The surface that the binder covered lay on an RNase H type-1 domain-containing protein from Thermoproteaceae. It was made of several loops, parts of neighboring helices and a little strand, with prolines, aromatic rings and basic side chains among its features.

Target sequence: MALVRHCTLYFDGACEPVNPGGVGTYGFVIYEEDSVIHRQGGIACEPGPNCTNNVAEYTGLINGLRWILNHPKLGCDWLLVIGDSQLVIRHVLGRYRVRSERLKPLYDGVVEILRDLRSRVEVKFRWVRRELNEEADELTKEAYVKYMDEHPEAVEKFRNYFATEDQLKTLTSLGVKIYRYMGRFEAERLIKRLGG

Starting binder sequence: DLGGLDSAFLEAVNKVAKEQYEENKSAMIDFLKEDIKNNPKVTKEDVEELKEFYEENEQYLTKKQRAEVEKYIKELEKKAKQ

The predicted pose of the binder on its target:
């Protein structure tokens, strides 16, 4: 009798400092049992009108699933896929029809990967609130900061959309971790939610 | 002035933003209709997930839609207690 191997994939995506239009980033973390075996973040889409947080979320999911598909020696018998995007999770569970022409090819890509993966892995999906997806989220922020550090023309392009000094000061007083080029709208959202 | 973003870029972004808002709204409505209608075993955790999803997305709904969703949430809360 072989041990049943449980793996977990956390994925996330973001589009900053504006959504749509900003830098699309993804992150994913893969666990075998309780140990991290892989973590990865990167660029989902360059700044542009069609770069959105939902595209980035899908990119994280696709890249995470593809990594597992391409590492069959990992030997997962069961895979739990976790994200904080209600839209993406509901799409892949088949509980919501994909209406977006932008997202349909990404959804189809997930279906194709899952078809191949499910020949050897039991795959289940779960939504979690954002606070339970911090590791994948942090990878998106790391990729975002790296991109903006490397692209001064993007920093100039978005110069009026970064958090103000007052917003950053308020977030720091609330104990929130801030990062370089943090978006004005993200700062506003966090202040409203936490400092109310 | 919006920094280095020109009017063509902003017009394209606004079009995509509207599409995303409608998509998020549609997903919320479909989720409520599918999960309430077709889920005979509603748990307390299902209700909490739905409430969080609603709270994150209620800004995309009309007043009439919000009332409809809140009614369905109350129905699910009763079902989960049974």
């Amino acid at each position: 009798m072989a041990l049943v191997r449980h793996c977990t994939l956390y994925f996330d995506g973001a589009c900053e400092p504006v959504n749509p239009g900003g830098v699309g980033t993804y992150g994913f973390v893969i666990y075998e049992e309780d140990s991290v075996i892989h973590r990865q973040g990167g660029i989902a889409c360059e700044p542009g009108p069609n770069c959105t947080n939902n595209v980035a979320e899908y990119t994280g999911l696709i890249n995470g699933l593809r990594w597992i598909l391409n590492h069959p020696k990992l030997g997962c018998d069961w895979l739990l896929v976790i994200g904080d995007s209600q839209l993406v999770i509901r799409h892949v569970l088949g509980r919501y029809r994909v209406r977006s022409e932008r997202l349909k090819p990404l959804y189809d890509g997930v279906v194709e990967i899952l078809r191949d993966l499910r020949s050897r892995v039991e795959v289940k999906f779960r939504w979690v609130r954002r606070e339970l997806n911090e590791e994948a989220d942090e990878l998106t922020k790391e990729a975002y900061v790296k991109y903006m550090d490397e692209h001064p023309e993007a920093v100039e392009k978005f110069r009026n959309y970064f958090a103000t000094e007052d917003q950053l000061k308020t977030l720091t007083s609330l104990g929130v971790k801030i990062y370089r080029y943090m978006g004005r709208f993200e700062a506003e959202r966090l202040i409203k939610r936490l400092g109310g | 002035d919006l920094g280095g973003l020109d009017s063509a870029f902003l017009e394209a972004v606004n079009k995509v933003a509207k599409e995303q808002y409608e998509e998020n709204k549609s997903a919320m409505i479909d989720f409520l209709k599918e999960d309430i209608k077709n889920n005979p075993k509603v748990t307390k955790e299902d209700v909490e997930e739905l409430k969080e999803f609603y709270e994150e997305n209620e800004q995309y709904l009309t007043k009439k839609q919000r009332a409809e969703v809140e009614k369905y949430i109350k129905e699910l809360e009763k079902k989960a207690k049974q």

All structures and binding effects here were computed, and only experiments could confirm them. The binder, a miniprotein of 82 residues, met the target mainly through its first two helices. Every edit was to the binder, and each design was compared with the parent, meaning the best design up to that point.

The first design carried F9Y in helix 1, where the phenylalanine lay against the target's G21, G48, P49 and K157. The edit was predicted to be helpful. Tyrosine kept that packing and added hydrogen bonds to the backbone of both glycines. Glycine leaves its backbone accessible, so the hydroxyl probably found polar partners without displacing the ring. This design became the parent.

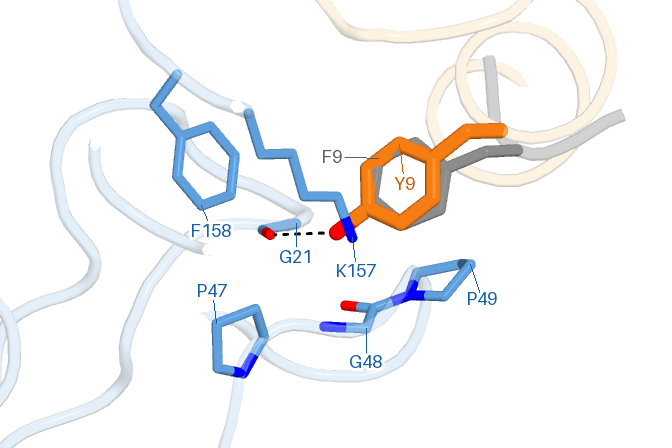
F9Y is shown with the old side chain in gray, the new one in orange and the target in blue, including G21, G48, P49 and K157. Here and below, any dashes link polar atoms that lie close in one sampled model; the description keeps to bonds found in a majority of the models.

Next came G4D+F53R. G4, in the binder's opening loop, only grazed the target's E156, K157 and R159, while F53 in helix 2 rested on the target's Q86 and Y96. The pair was expected to reduce affinity. The binder could not be placed reliably, so there were no new contacts to interpret and neither edit could be singled out.

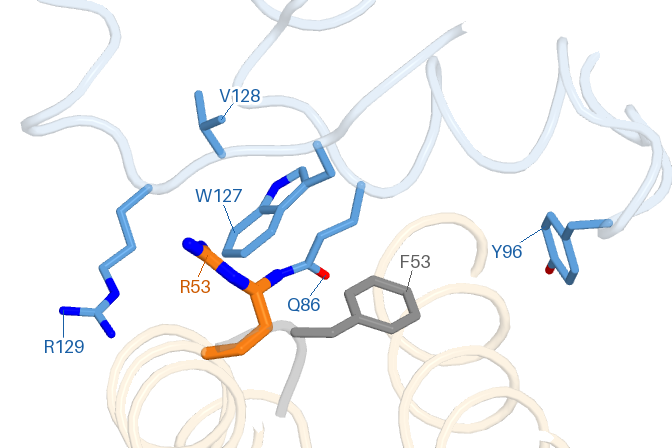
F53R is shown with target residues Q86, Y96, W127 and R129.

G4A+E55S changed the same lightly engaged glycine, along with a helix 2 glutamate that had no lasting partner on the target. These edits were predicted to be harmless but brought no gain. A4 packed against the target's K157 and S55 remained free, so the extra methyl contact apparently mattered little. The parent was retained.

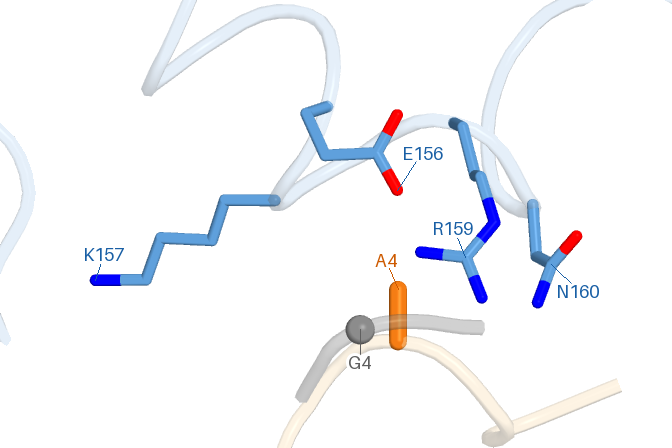
G4A is shown beside the target's E156, K157 and R159.

Q20T shortened a helix 1 glutamine that hydrogen-bonded to the target's T52, N53 and N54. The prediction was that it would be harmful. Threonine merely brushed the target's T52, N54 and R102, and the binder's E23 lost its packing on target L87. Although also polar, threonine was probably too short to replace the amide in this network.

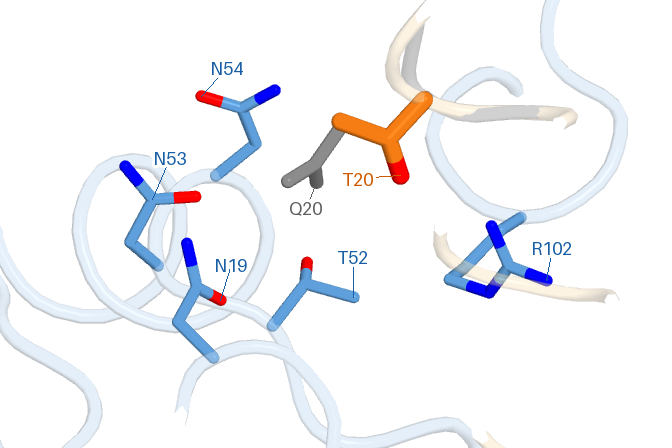
Q20T is shown with the target's T52, N53, N54 and R102.

V13I+S26I altered two helix 1 residues, a valine on the target's P20 and P49 and a serine against its R99. Expected affinity was essentially unchanged. Each isoleucine kept its predecessor's partners, while the binder's V16 lost contact with target N50. The added bulk seemed to fit without finding anything new, and the edits were not kept.

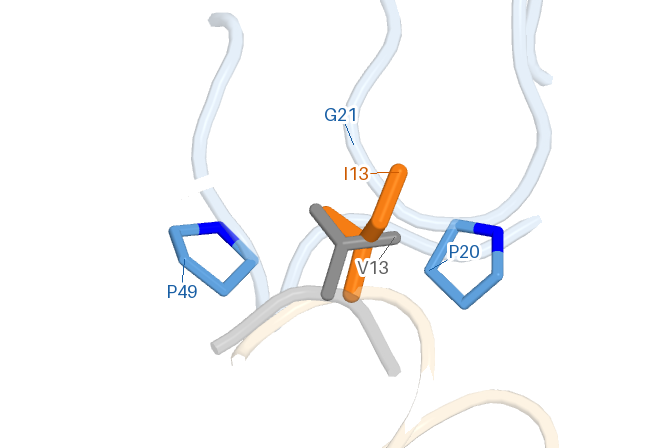
V13I is shown next to the target's P20, G21 and P49.

In E23Y+L50D, the helix 1 glutamate had packed on the target's L87, and the helix 2 leucine had no consistent target contact. Together the edits were expected to enhance affinity. Y23 packed among the target's L87, H91, Y96, R99 and S100, hydrogen-bonding to H91 and to the backbone of R97 and R99. D50 formed a salt bridge with target R90. A ring filling a partly polar niche and an acid meeting an arginine were both plausible gains, though their shares were unknown. Both passed into the new parent.

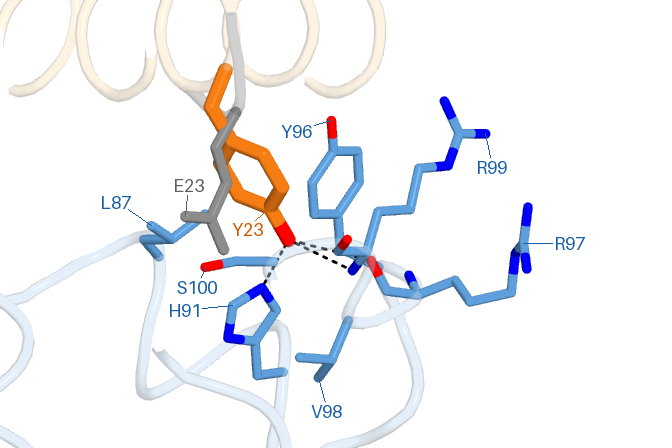
E23Y is shown among the target's L87, H91, Y96, R97, R99 and S100.

D35V+E58D changed two acids. D35 in helix 1 formed salt bridges with the target's R90 and R95, and E58 in helix 2 with its K192. This design was predicted to be harmful. The shorter D58 still reached the lysine, but V35 held no target partner, and the binder's Y23 lost its packing on target Y96. Removing the charge at 35 was the likelier cause, although it was not tested alone.

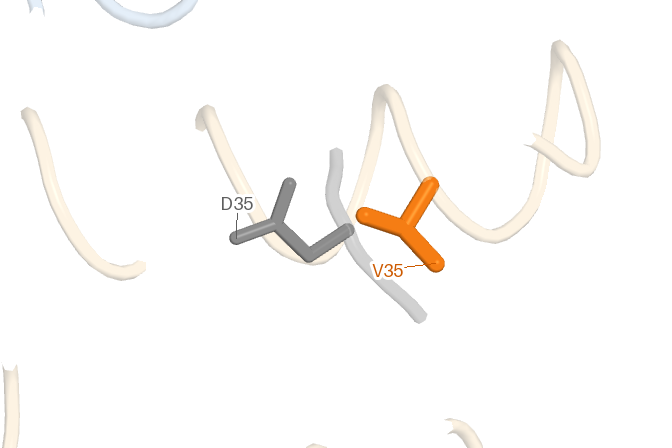
D35V is shown with the old binder overlaid on the new pose and no target residue near enough to draw.

Y9F+D50L restored two starting residues, replacing the tyrosine bonded to the target's glycine backbones and the aspartate paired with its R90. Affinity was expected to fall. F9 kept the packing without the hydrogen bonds, L50 made no stable contact, and the bridge from binder E58 to target K192 disappeared. The result agreed with the earlier benefit of the hydroxyl, but could not establish the value of D50 by itself.

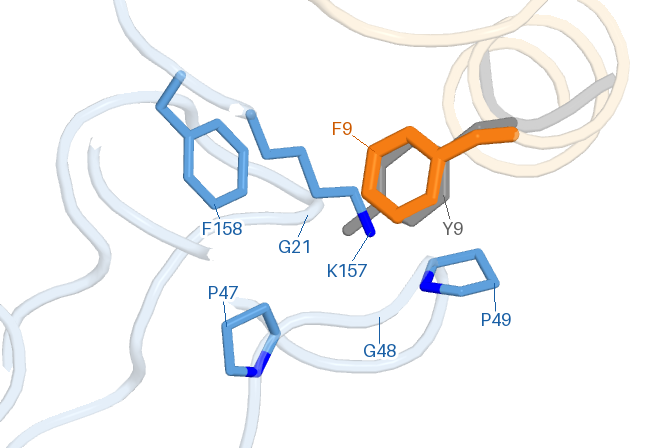
Y9F is shown with the target's G21, G48, P49 and K157.

D30E+E56D lengthened one acid and shortened another. D30 in helix 1 lay on the target's Y96, while E56 in helix 2 just skimmed its Q86 and R130. The combination was predicted to be helpful. E30 still lay on Y96, and D56 made only faint contact with target R189. Elsewhere the binder's E52 gained packing on target R129, while its D1 and D35 lost bridges to target R159 and R95, respectively. These contacts did not readily explain the gain. The design became the parent.

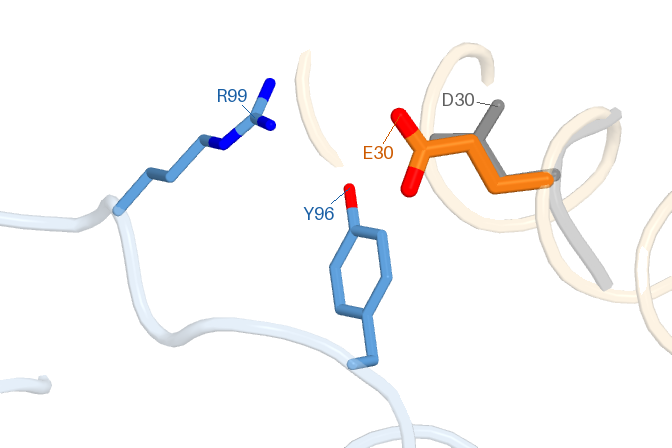
D30E is shown beside the target's Y96 and R99.

F31G removed a helix 1 ring that sat against the target's Q86, L87, R90 and Y96. It was expected to reduce affinity. Glycine scarcely reached Y96, and the binder's Y23, A27 and E30 each lost an interaction with that tyrosine, though some polar contacts appeared elsewhere. The ring probably both filled space and supported its neighbors. Glycine also tends to weaken helices.

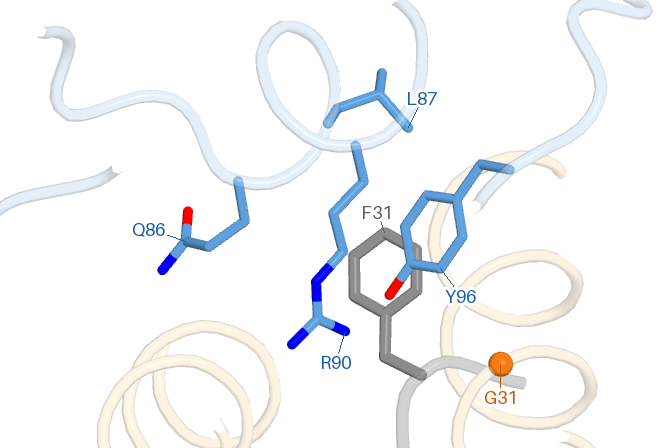
F31G is shown with the target's Q86, L87, R90 and Y96.

Y9L put an aliphatic side chain in place of the tyrosine that packed and hydrogen-bonded around the target's G21 and G48. This edit was predicted to be harmful. Leucine touched only target P49. Hydrophobicity alone was evidently insufficient, and the site seemed to favor both the reach of a ring and a hydroxyl at its tip.

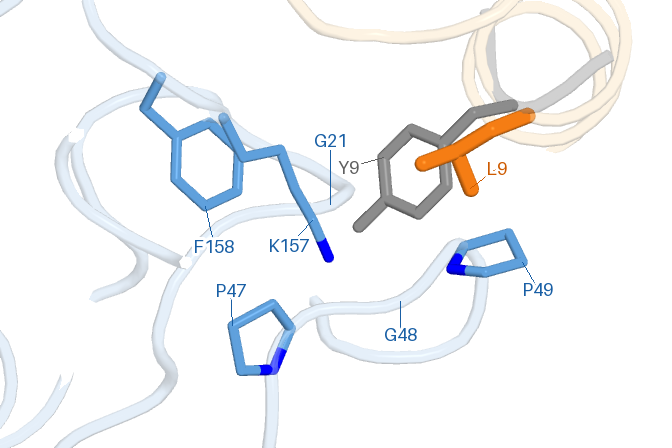
Y9L is shown near the target's G21, G48, P49 and K157.

With F31Q, the ring lying on the target's Q86, L87, R90 and Y96 gave way to an amide. The expected reduction in affinity was large. Glutamine kept only the packing on R90. Like glycine, it failed to replace the broad nonpolar face, and a poorly satisfied polar group in that space may explain why it fared even worse.

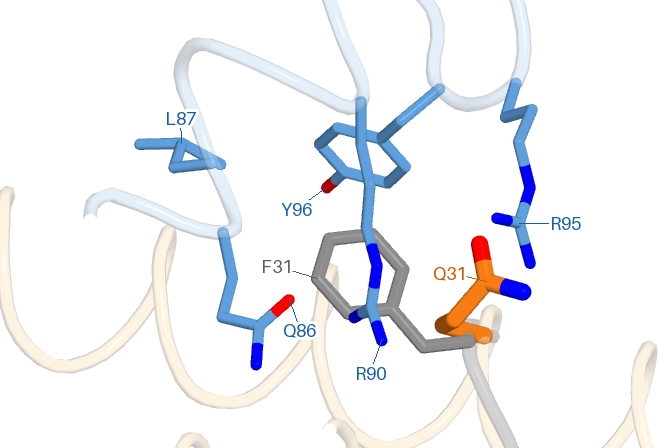
F31Q is shown among the target's Q86, L87, R90, R95 and Y96.

E30K reversed the charge of the glutamate resting on the target's Y96. It was predicted to be harmful. Lysine still packed on Y96, as both acids had, which pointed to charge as the cause. The target's R99 was nearby and had paired with D30 in the starting binder, so a positive side chain was probably unwelcome there.

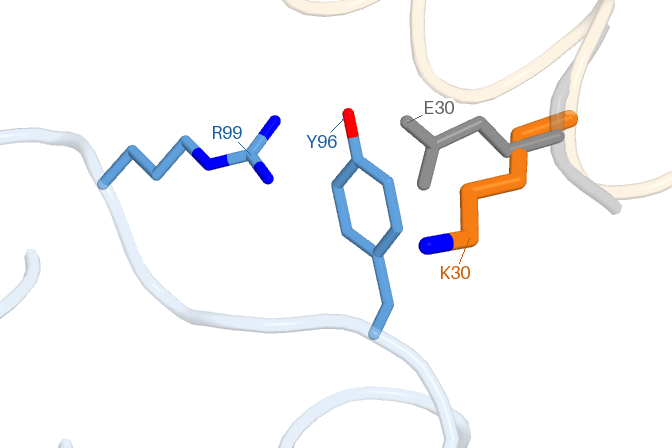
E30K is shown with the target's Y96 and R99.

E49M replaced a helix 2 glutamate that packed on the target's Q86 and W127, made a backbone hydrogen bond with Q86 and formed a salt bridge with R90. The edit was predicted to be harmless, with no clear advantage. Methionine kept the hydrogen bond and packing, and also lay against target I89 and R90. Its nonpolar contacts may have offset the loss of its predecessor's bridge and of another between binder E55 and target R193. The parent stayed in place.

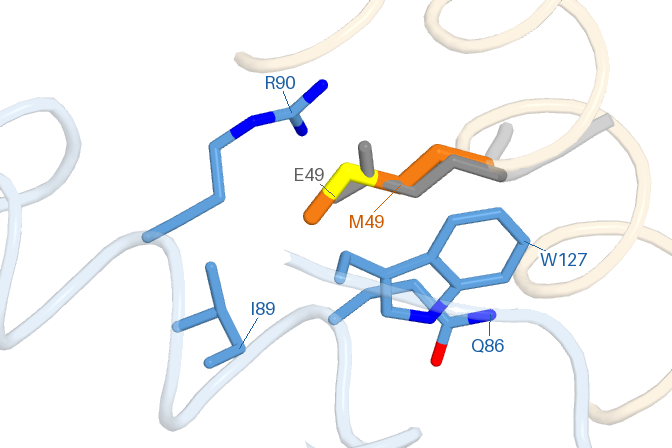
E49M is shown with the target's Q86, I89, R90 and W127.

F31G+E52Y combined removal of the ring beside the target's L87 and Y96 with a change in helix 2. There E52 packed on the target's W127, R129 and R193, forming a salt bridge with R193 while sitting near the like-charged E131. The pair was expected to reduce affinity. Y52 kept the packing and hydrogen-bonded to R193 and the backbone of target R130, but G31 again left Y96 almost untouched. Since F31G alone had been unfavorable in the predictions, it could account for the result.

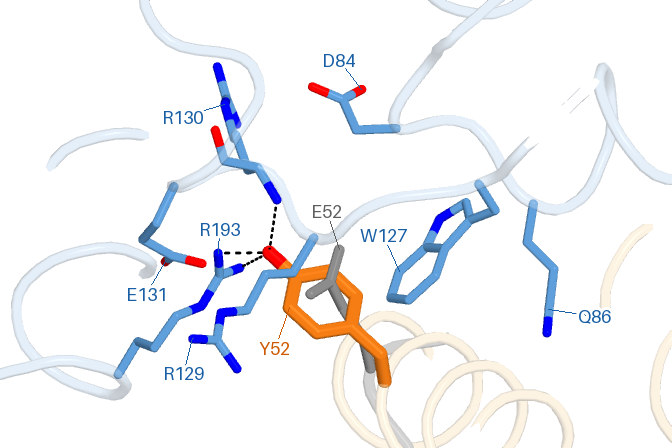
E52Y, from the design with F31G, is shown with the target's W127, R129, R130, E131 and R193.

Y9F+E52Y changed that same glutamate, between the target's W127 and R193, along with the tyrosine bonded to the target's G21 and G48. This pairing was predicted to be harmful. Y52 hydrogen-bonded to target E131 and the R130 backbone, while F9 lacked the bonds to the glycines. The missing hydroxyl was a likely cause. E52Y had rescued neither companion edit, but its own effect remained unknown.

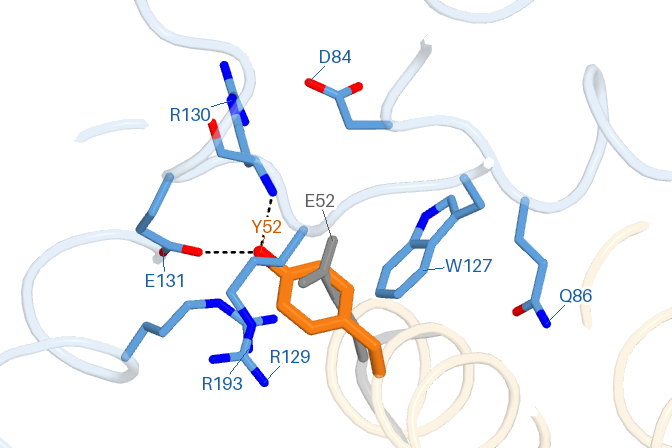
E52Y, from the design with Y9F, is shown beside the target's W127, R129, R130, E131 and R193.

E19M+E58Q neutralized two glutamates, E19 in helix 1, paired with the target's R102, and E58 in helix 2, paired with its K192. Affinity was expected to drop sharply. Neither replacement held on to the target, and the bridge from binder E55 to target R193 was also lost. Salt bridges at widely separated sites probably helped hold both helices in place, though the two edits could not be weighed separately.

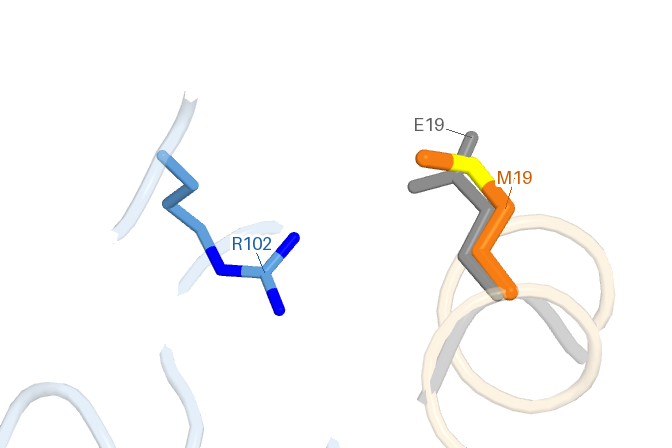
E19M is shown with the target's R102.

The best design overall carried F9Y+E23Y+D30E+L50D+E56D. It was predicted to bind far better than the starting binder, and its interface was modelled with confidence.

Final binder sequence: DLGGLDSAYLEAVNKVAKEQYEYNKSAMIEFLKEDIKNNPKVTKEDVEEDKEFYEDNEQYLTKKQRAEVEKYIKELEKKAKQ

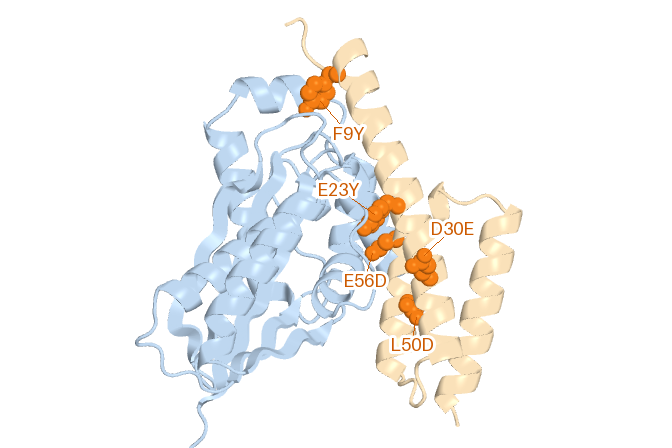
The final complex is shown with the target in pale blue, the binder in pale orange and the side chains that differ from the start as orange spheres.

For this target, the predictions favored aromatic side chains along helix 1. Binder position 9 did best with tyrosine, packing on target P49 and bonding to the neighboring glycine backbones, and position 31 with phenylalanine against target L87 and Y96. Tyrosine at 23 fitted beside target H91, although its benefit was seen only together with D50. Glutamine at 20 supplied polar reach toward target T52, and small hydrophobic residues at 12, 13, 16 and 17 covered the target's prolines.

Around these contacts, the predictions favored acids facing the target's basic residues: binder 19 toward R102, 30 near R99, 35 and 50 toward R90, and 58 toward K192. Most of that evidence came from paired edits, and position 49 accepted methionine as readily as glutamate. The changes to avoid were losing the hydroxyl or ring at 9, shortening 20, placing glycine or a polar amide at 31, putting a positive charge at 30, and removing the acids at 19 and 58 together.